# An antibody Fv against a DUF2199 protein from Mucilaginibacter

Target, a DUF2199 domain-containing protein (possibly one domain of it): MGAFNILKTEIPCINCNKLFPVEIQFKFGFKRQLKYQLYEKIIRTDGEDKGKGDIGAPNLPAVNVYGIAENAVCPYCSFFNPEEFDIRVEYDVLKKVNVMKDYQRYLSGNEGNYYEI

Starting Fv, heavy and light variable domains: VH: EVQLQESGPSLVKPSQTLSLTCSVTGDSVSKGTWSWIRKFPGNKLEYMGYILQDGKIVYHPSLKSRISITRDTSKNQYYLQLNSVTTEDTATYYCARIQRNYWGQGTSVTVSS VL: DIVLTQSPATLSVTPGDSVSLSCRASQSVITQLHWYQQKSHESPRLLIKYASLRASGIPSRFSGSGSGTDFTLSINSVETEDFGMYFCQQLVSAPLTFGGGTKLEIK

Predicted complex (target, then binder):
């Protein structure tokens, strides 16, 4: 799966409460395995093909983007944390990450990659 | 597409070692957590153990003295050894990446003299 | 070990009935509980993850609820393909454990 971006962040382990690093894969914006931190703006294509290969229209007011971690086992207590996330993106800025609570909203379109709030 | 396939003997004698291989295609055994599960006659499931992404291994305590799980990332395989088997080890054995819902088809192993 | 107790052991129903299957944990598993279906001669099939999140491709007649120690899998209007074994599984602490299963069978 080479056509995704990566959000590098920390999440608290639901068992021991220690923050640990995760890499969350998502498909939104220009998808070339770009690496992001929270509060960064999603990169979009420019020029004559503006937006053509990109996922999602630019600068949507608020969306949840589907995210999946390759591994979310706590390195401190070996607890299996959830691997699926809602990534909140507002005006193309990565705002926050929450454990996914409603997968069904992603089934309504956009190939399961995001939904508008 | 990810595929997992168990291979090994279908019949093992008591006191011998059961050795199984899980061959994985479409995913890397160096990423995520890879498990061995067995289903006994009577439809009871047991999580035998797993190997974590960093190579750390966790075993079911009841099996800890006689189980070994290893992997070979160059072959994209991981393995189960169960020593000193008895007829109570007769089961269908599955390899799996549980959190992604990838399962092998299962291999039936009978322990009988 | 966290023991998961499933009840009833067997549930006999007619297609079209609605049913609930129970899974009770010996200590809190928060919401770290999955539900699986297993039909004869097949590998387990994930139905519900994290207590209430329906897995991809699972019909809407399946739903899950609960947190802590008490969990329920509900099937609205059972269909003939739904008969088989149902297992819960906790992902909180090693060893990871399964419930003893509930057999859903035709009446």

The site centred on a target loop displaying F79 and F80, with the acidic E70, E83 and E84 nearby and a helix carrying Y103 and L107 to one side. All structures and binding effects were computed, not measured. Binder residues are labelled heavy or light and numbered sequentially along each chain, while unlabelled residues belong to the target. Each variant carried one mutation and was compared with the reference, the best design so far.

## Heavy-chain contacts with F80 and N71

The first mutation was heavy T33S, in CDR-H1, where threonine lay against F80. It was predicted to weaken binding, and the variant could not be placed reliably on the target. Serine lacks threonine's methyl group, which may have helped enclose the phenyl ring.

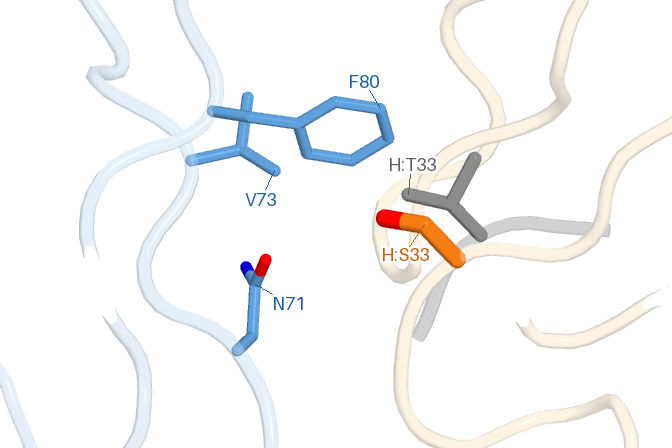
Heavy T33S near N71, V73 and F80, with the old side chain gray, the new one orange and target residues blue. Each close-up shows one of several predicted models, with close polar atoms joined by dashes; a bond that most other predictions lack is treated as absent in the text.

Heavy Q53I replaced a CDR-H2 glutamine that touched N71. Predicted binding weakened. Isoleucine still reached N71, but a branched hydrocarbon was probably a poorer neighbour for that polar amide.

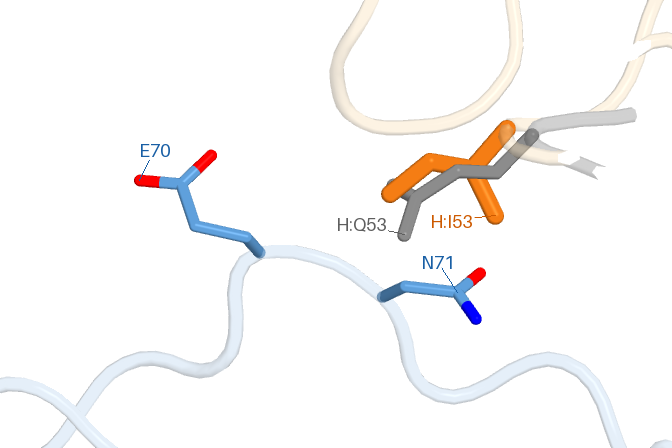
Heavy Q53I beside E70 and N71.

## Around the helix and the F79 loop

Light R54, in CDR-L2, only grazed Y103 and Q104. Light R54K left predicted binding about the same, so arginine stayed. The new residue made a backbone hydrogen bond to Y103, and lysine's similar length and charge probably made it an adequate substitute.

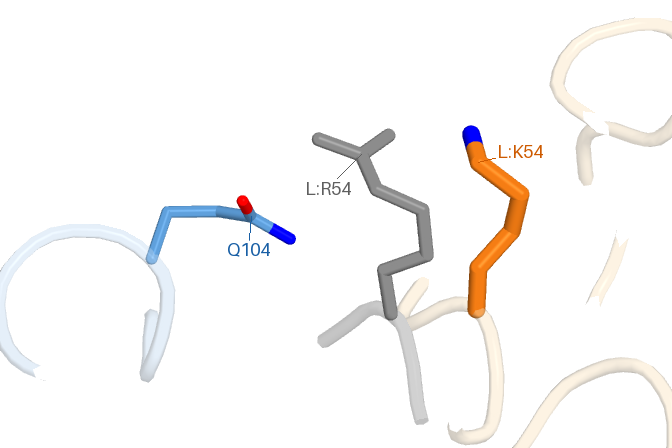
Light R54K near Q104.

Light R54H put a ring at the same glancing contact. This variant was predicted to bind more weakly, and its docking was uncertain. Histidine is shorter and mostly neutral, so the position may prefer a long, positive side chain, although such marginal contacts explain little.

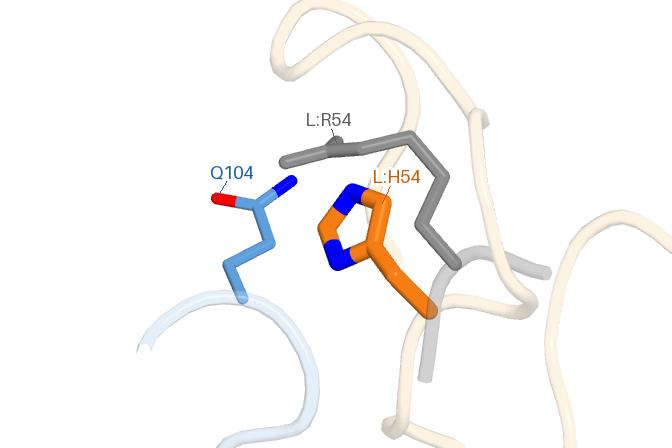
Light R54H near Q104.

In CDR-H2, heavy L52I rearranged a leucine resting against V73. The mutation was predicted to weaken binding, and no dependable binding mode emerged. Isoleucine is equally hydrophobic but branches next to the backbone, which may have put its bulk in the wrong place.

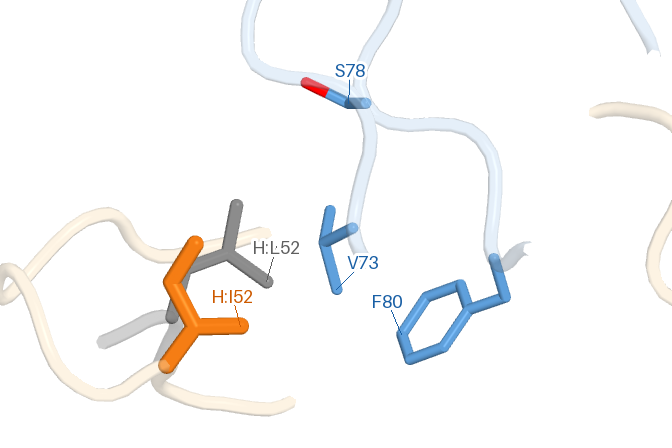
Heavy L52I laid onto the reference pose, with V73, S78 and F80.

Light I30L made the opposite swap in CDR-L1, where isoleucine touched F79. Binding was predicted to change little, and the mutation was not kept. Leucine contacted I14 instead, apparently trading one hydrophobic partner for another.

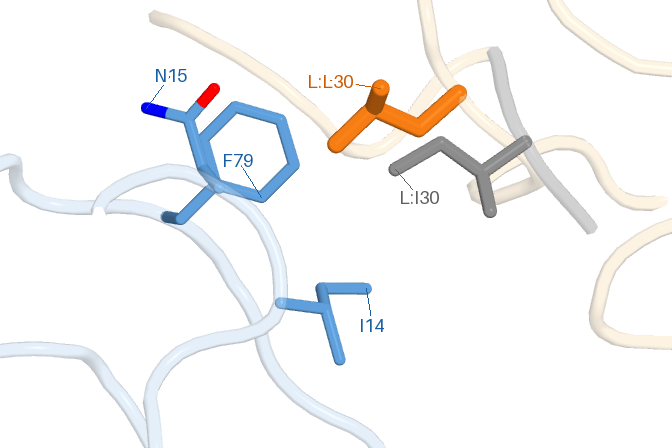
Light I30L among I14, N15 and F79.

## The acidic residues and their neighbours

Light K49, a framework residue, formed a salt bridge with E84. Light K49I was predicted to weaken binding greatly, and the model found no convincing arrangement for the complex. Isoleucine cannot pair with a carboxylate, so E84 was probably left facing a nonpolar group with its charge uncompensated.

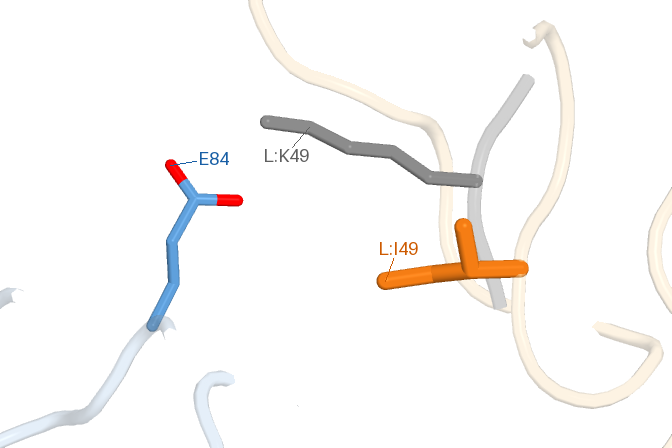
Light K49I opposite E84.

Heavy K31H changed a CDR-H1 lysine lying alongside E70. The prediction was for weaker binding. Histidine kept the contact, but it probably offered the glutamate less attraction than a fully charged lysine.

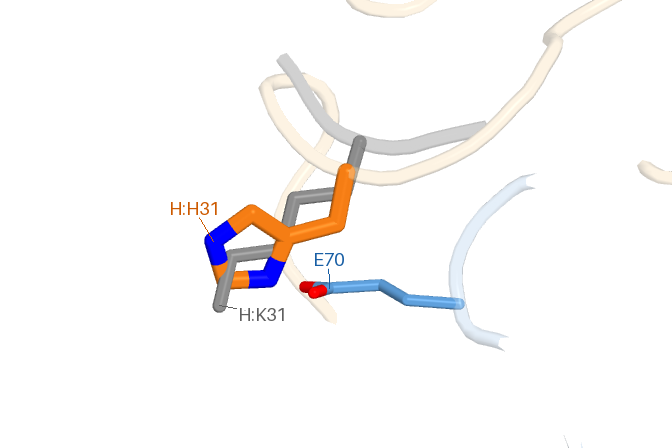
Heavy K31H beside E70.

Heavy Y50F removed the hydroxyl from a CDR-H2 tyrosine that met F80. This was predicted to weaken binding, although phenylalanine still met F80. The contacts did not explain the loss, but the hydroxyl may have helped position the ring.

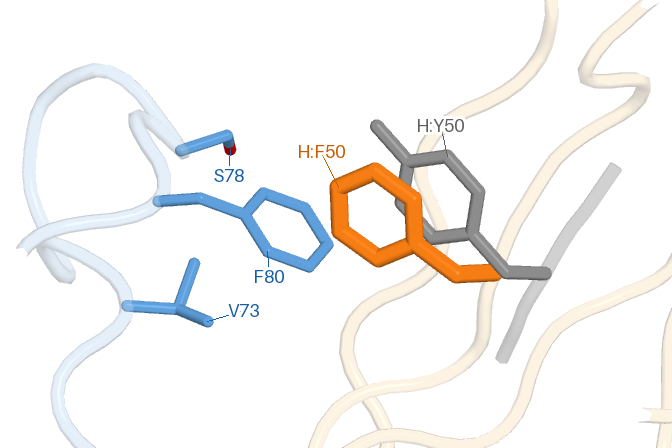
Heavy Y50F with V73, S78 and F80.

## The rim of the interface

Light S56Y enlarged a CDR-L2 serine that touched Y103. It was predicted to strengthen binding, and the variant became the reference. Tyrosine reached L107, while elsewhere light Q32 lost contact with I14. The ring probably covered hydrophobic helix surface that serine was too small to reach.

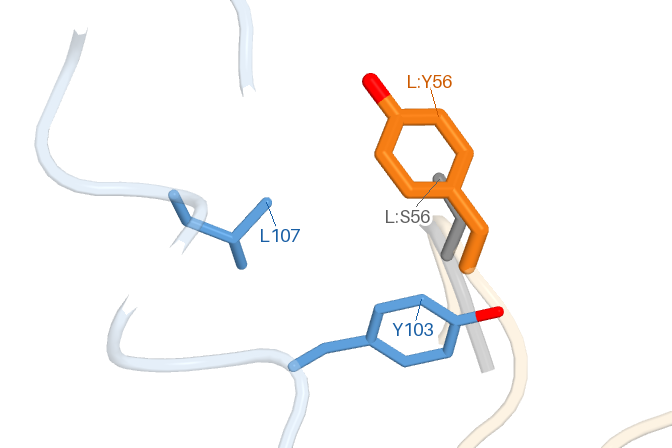
Light S56Y beside Y103 and L107.

In this reference, heavy K31 both touched E70 and formed a salt bridge with it. Heavy K31D was predicted to weaken binding sharply, leaving the variant's placement in doubt. Aspartate would set a negative charge against the glutamate. The order of lysine, then histidine, then aspartate suggested that charge governed this position.

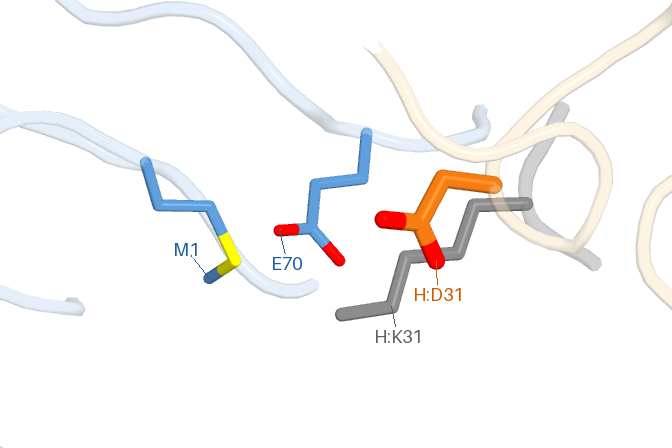
Heavy K31D laid onto the reference pose, with M1 and E70.

Heavy I57T altered a CDR-H2 residue with no lasting target contact. Binding was predicted to weaken. Threonine made no lasting contact either, but light I30 gained one with I14, and light K49 lost a hydrogen bond it had been making to Y103. Any effect was presumably indirect, perhaps through the shape of the loop.

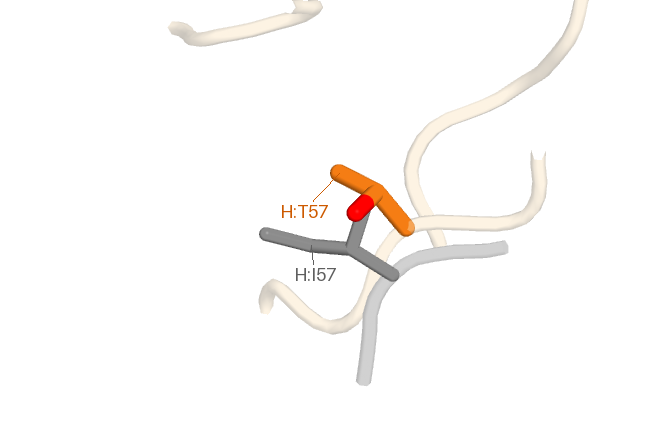
Heavy I57T, with no target residue close enough to be drawn.

## The aromatic patches

Light V92, in CDR-L3, sat against F79. Light V92F was predicted to strengthen binding and joined light S56Y in the reference. Phenylalanine kept the same partner, while heavy Q99 lost contact with F80. A broad ring probably covered more of F79 than valine could.

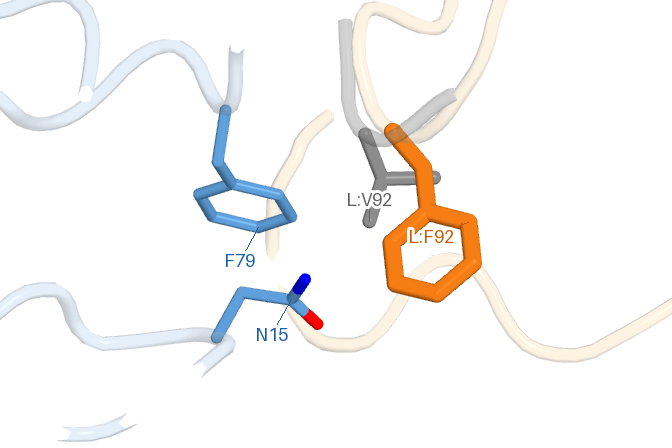
Light V92F near N15 and F79.

Light Y56F removed the hydroxyl from the tyrosine introduced earlier, which in the current reference leaned on Y103. Predicted binding was essentially unchanged, and tyrosine was retained. Phenylalanine also leaned on Y103, suggesting that the ring supplied the advantage over serine.

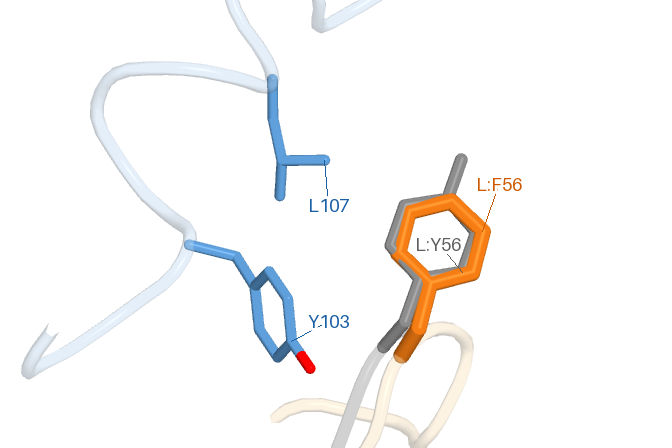
Light Y56F beside Y103 and L107.

Heavy L52F returned to the CDR-H2 leucine, which now touched V73 and F80. The variant was predicted to bind more strongly and became the reference. Phenylalanine kept both partners and added S78. Heavy I98 and heavy Q99 gained contact with F80, and heavy Q99 hydrogen-bonded to the N81 backbone. Meanwhile, light Y50 lost its hydrogen bond to that backbone, and light L53 drew away from M100 and K101. Taken with heavy L52I, this suggested that the position rewarded hydrophobic bulk extending away from the backbone.

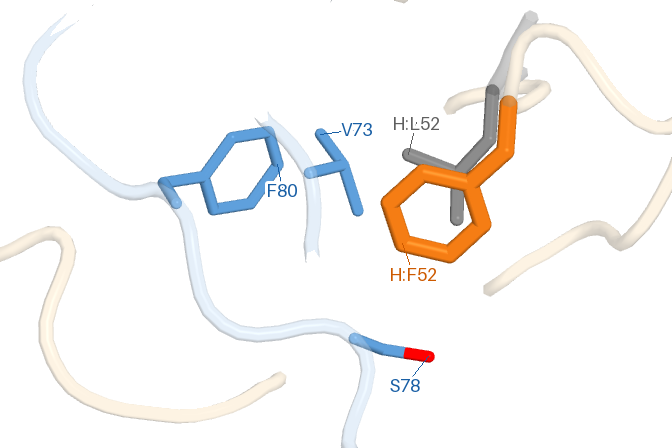
Heavy L52F with V73, S78 and F80.

Light L91Q made a CDR-L3 contact with F80 more polar. It was predicted to have little effect on binding, so leucine remained. Glutamine still touched F80, perhaps because its methylene groups could stand in for leucine.

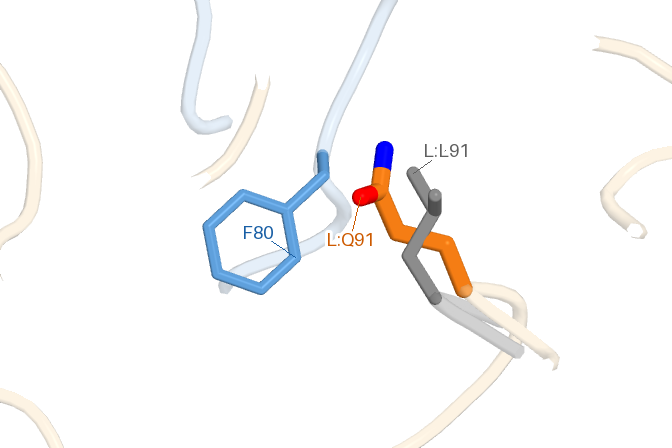
Light L91Q beside F80.

Light F92Y added a hydroxyl to the ring facing F79. Predicted binding held about level, and phenylalanine stayed. Tyrosine preserved the contact, consistent with either aromatic ring covering F79 better than valine.

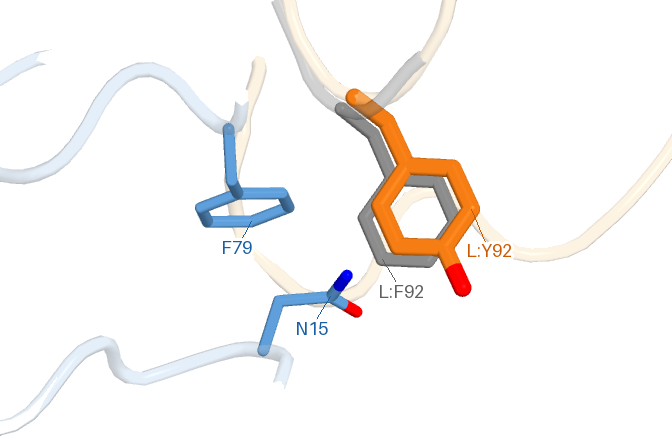
Light F92Y near N15 and F79.

## The complex as a whole

The best design combined light S56Y, light V92F and heavy L52F. It was predicted to bind far more strongly than the starting Fv, and its interface was modelled with confidence.

Final sequence: VH: EVQLQESGPSLVKPSQTLSLTCSVTGDSVSKGTWSWIRKFPGNKLEYMGYIFQDGKIVYHPSLKSRISITRDTSKNQYYLQLNSVTTEDTATYYCARIQRNYWGQGTSVTVSS VL: DIVLTQSPATLSVTPGDSVSLSCRASQSVITQLHWYQQKSHESPRLLIKYASLRAYGIPSRFSGSGSGTDFTLSINSVETEDFGMYFCQQLFSAPLTFGGGTKLEIK

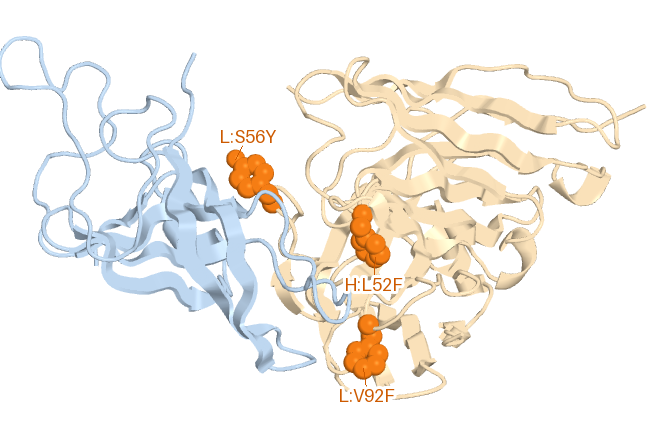
The final complex, with the target pale blue, the binder pale orange and the side chains that differ from the start as orange spheres.

## What this target wants from a binder

The predictions favored a close enclosure of F80, formed by heavy T33, Y50, F52, I98 and Q99 together with light L91 and L96. Heavy 33 did better with threonine than serine, and heavy 50 with tyrosine than phenylalanine, whereas light 91 tolerated glutamine. Aromatic rings were favored at heavy 52 beside V73, S78 and F80, at light 92 against F79, and at light 56 on the helix. At those light-chain positions, phenylalanine and tyrosine served about equally.

The acidic residues called for positive partners, with lysine favored at heavy 31 for E70 and at light 49 for E84. Heavy R100 paired with E83, while heavy R97, heavy R100 and light Q32 hydrogen-bonded to the target backbone, though none of these was varied.

The predictions argued most strongly against a negative charge facing E70 or a hydrocarbon replacing the lysine at E84. They also disfavored isoleucine at heavy 52 or 53, histidine at heavy 31 or light 54, and threonine at heavy 57. Overall, they favored aromatic cover for the target's hydrophobic patches, with the surrounding charge pairs kept intact.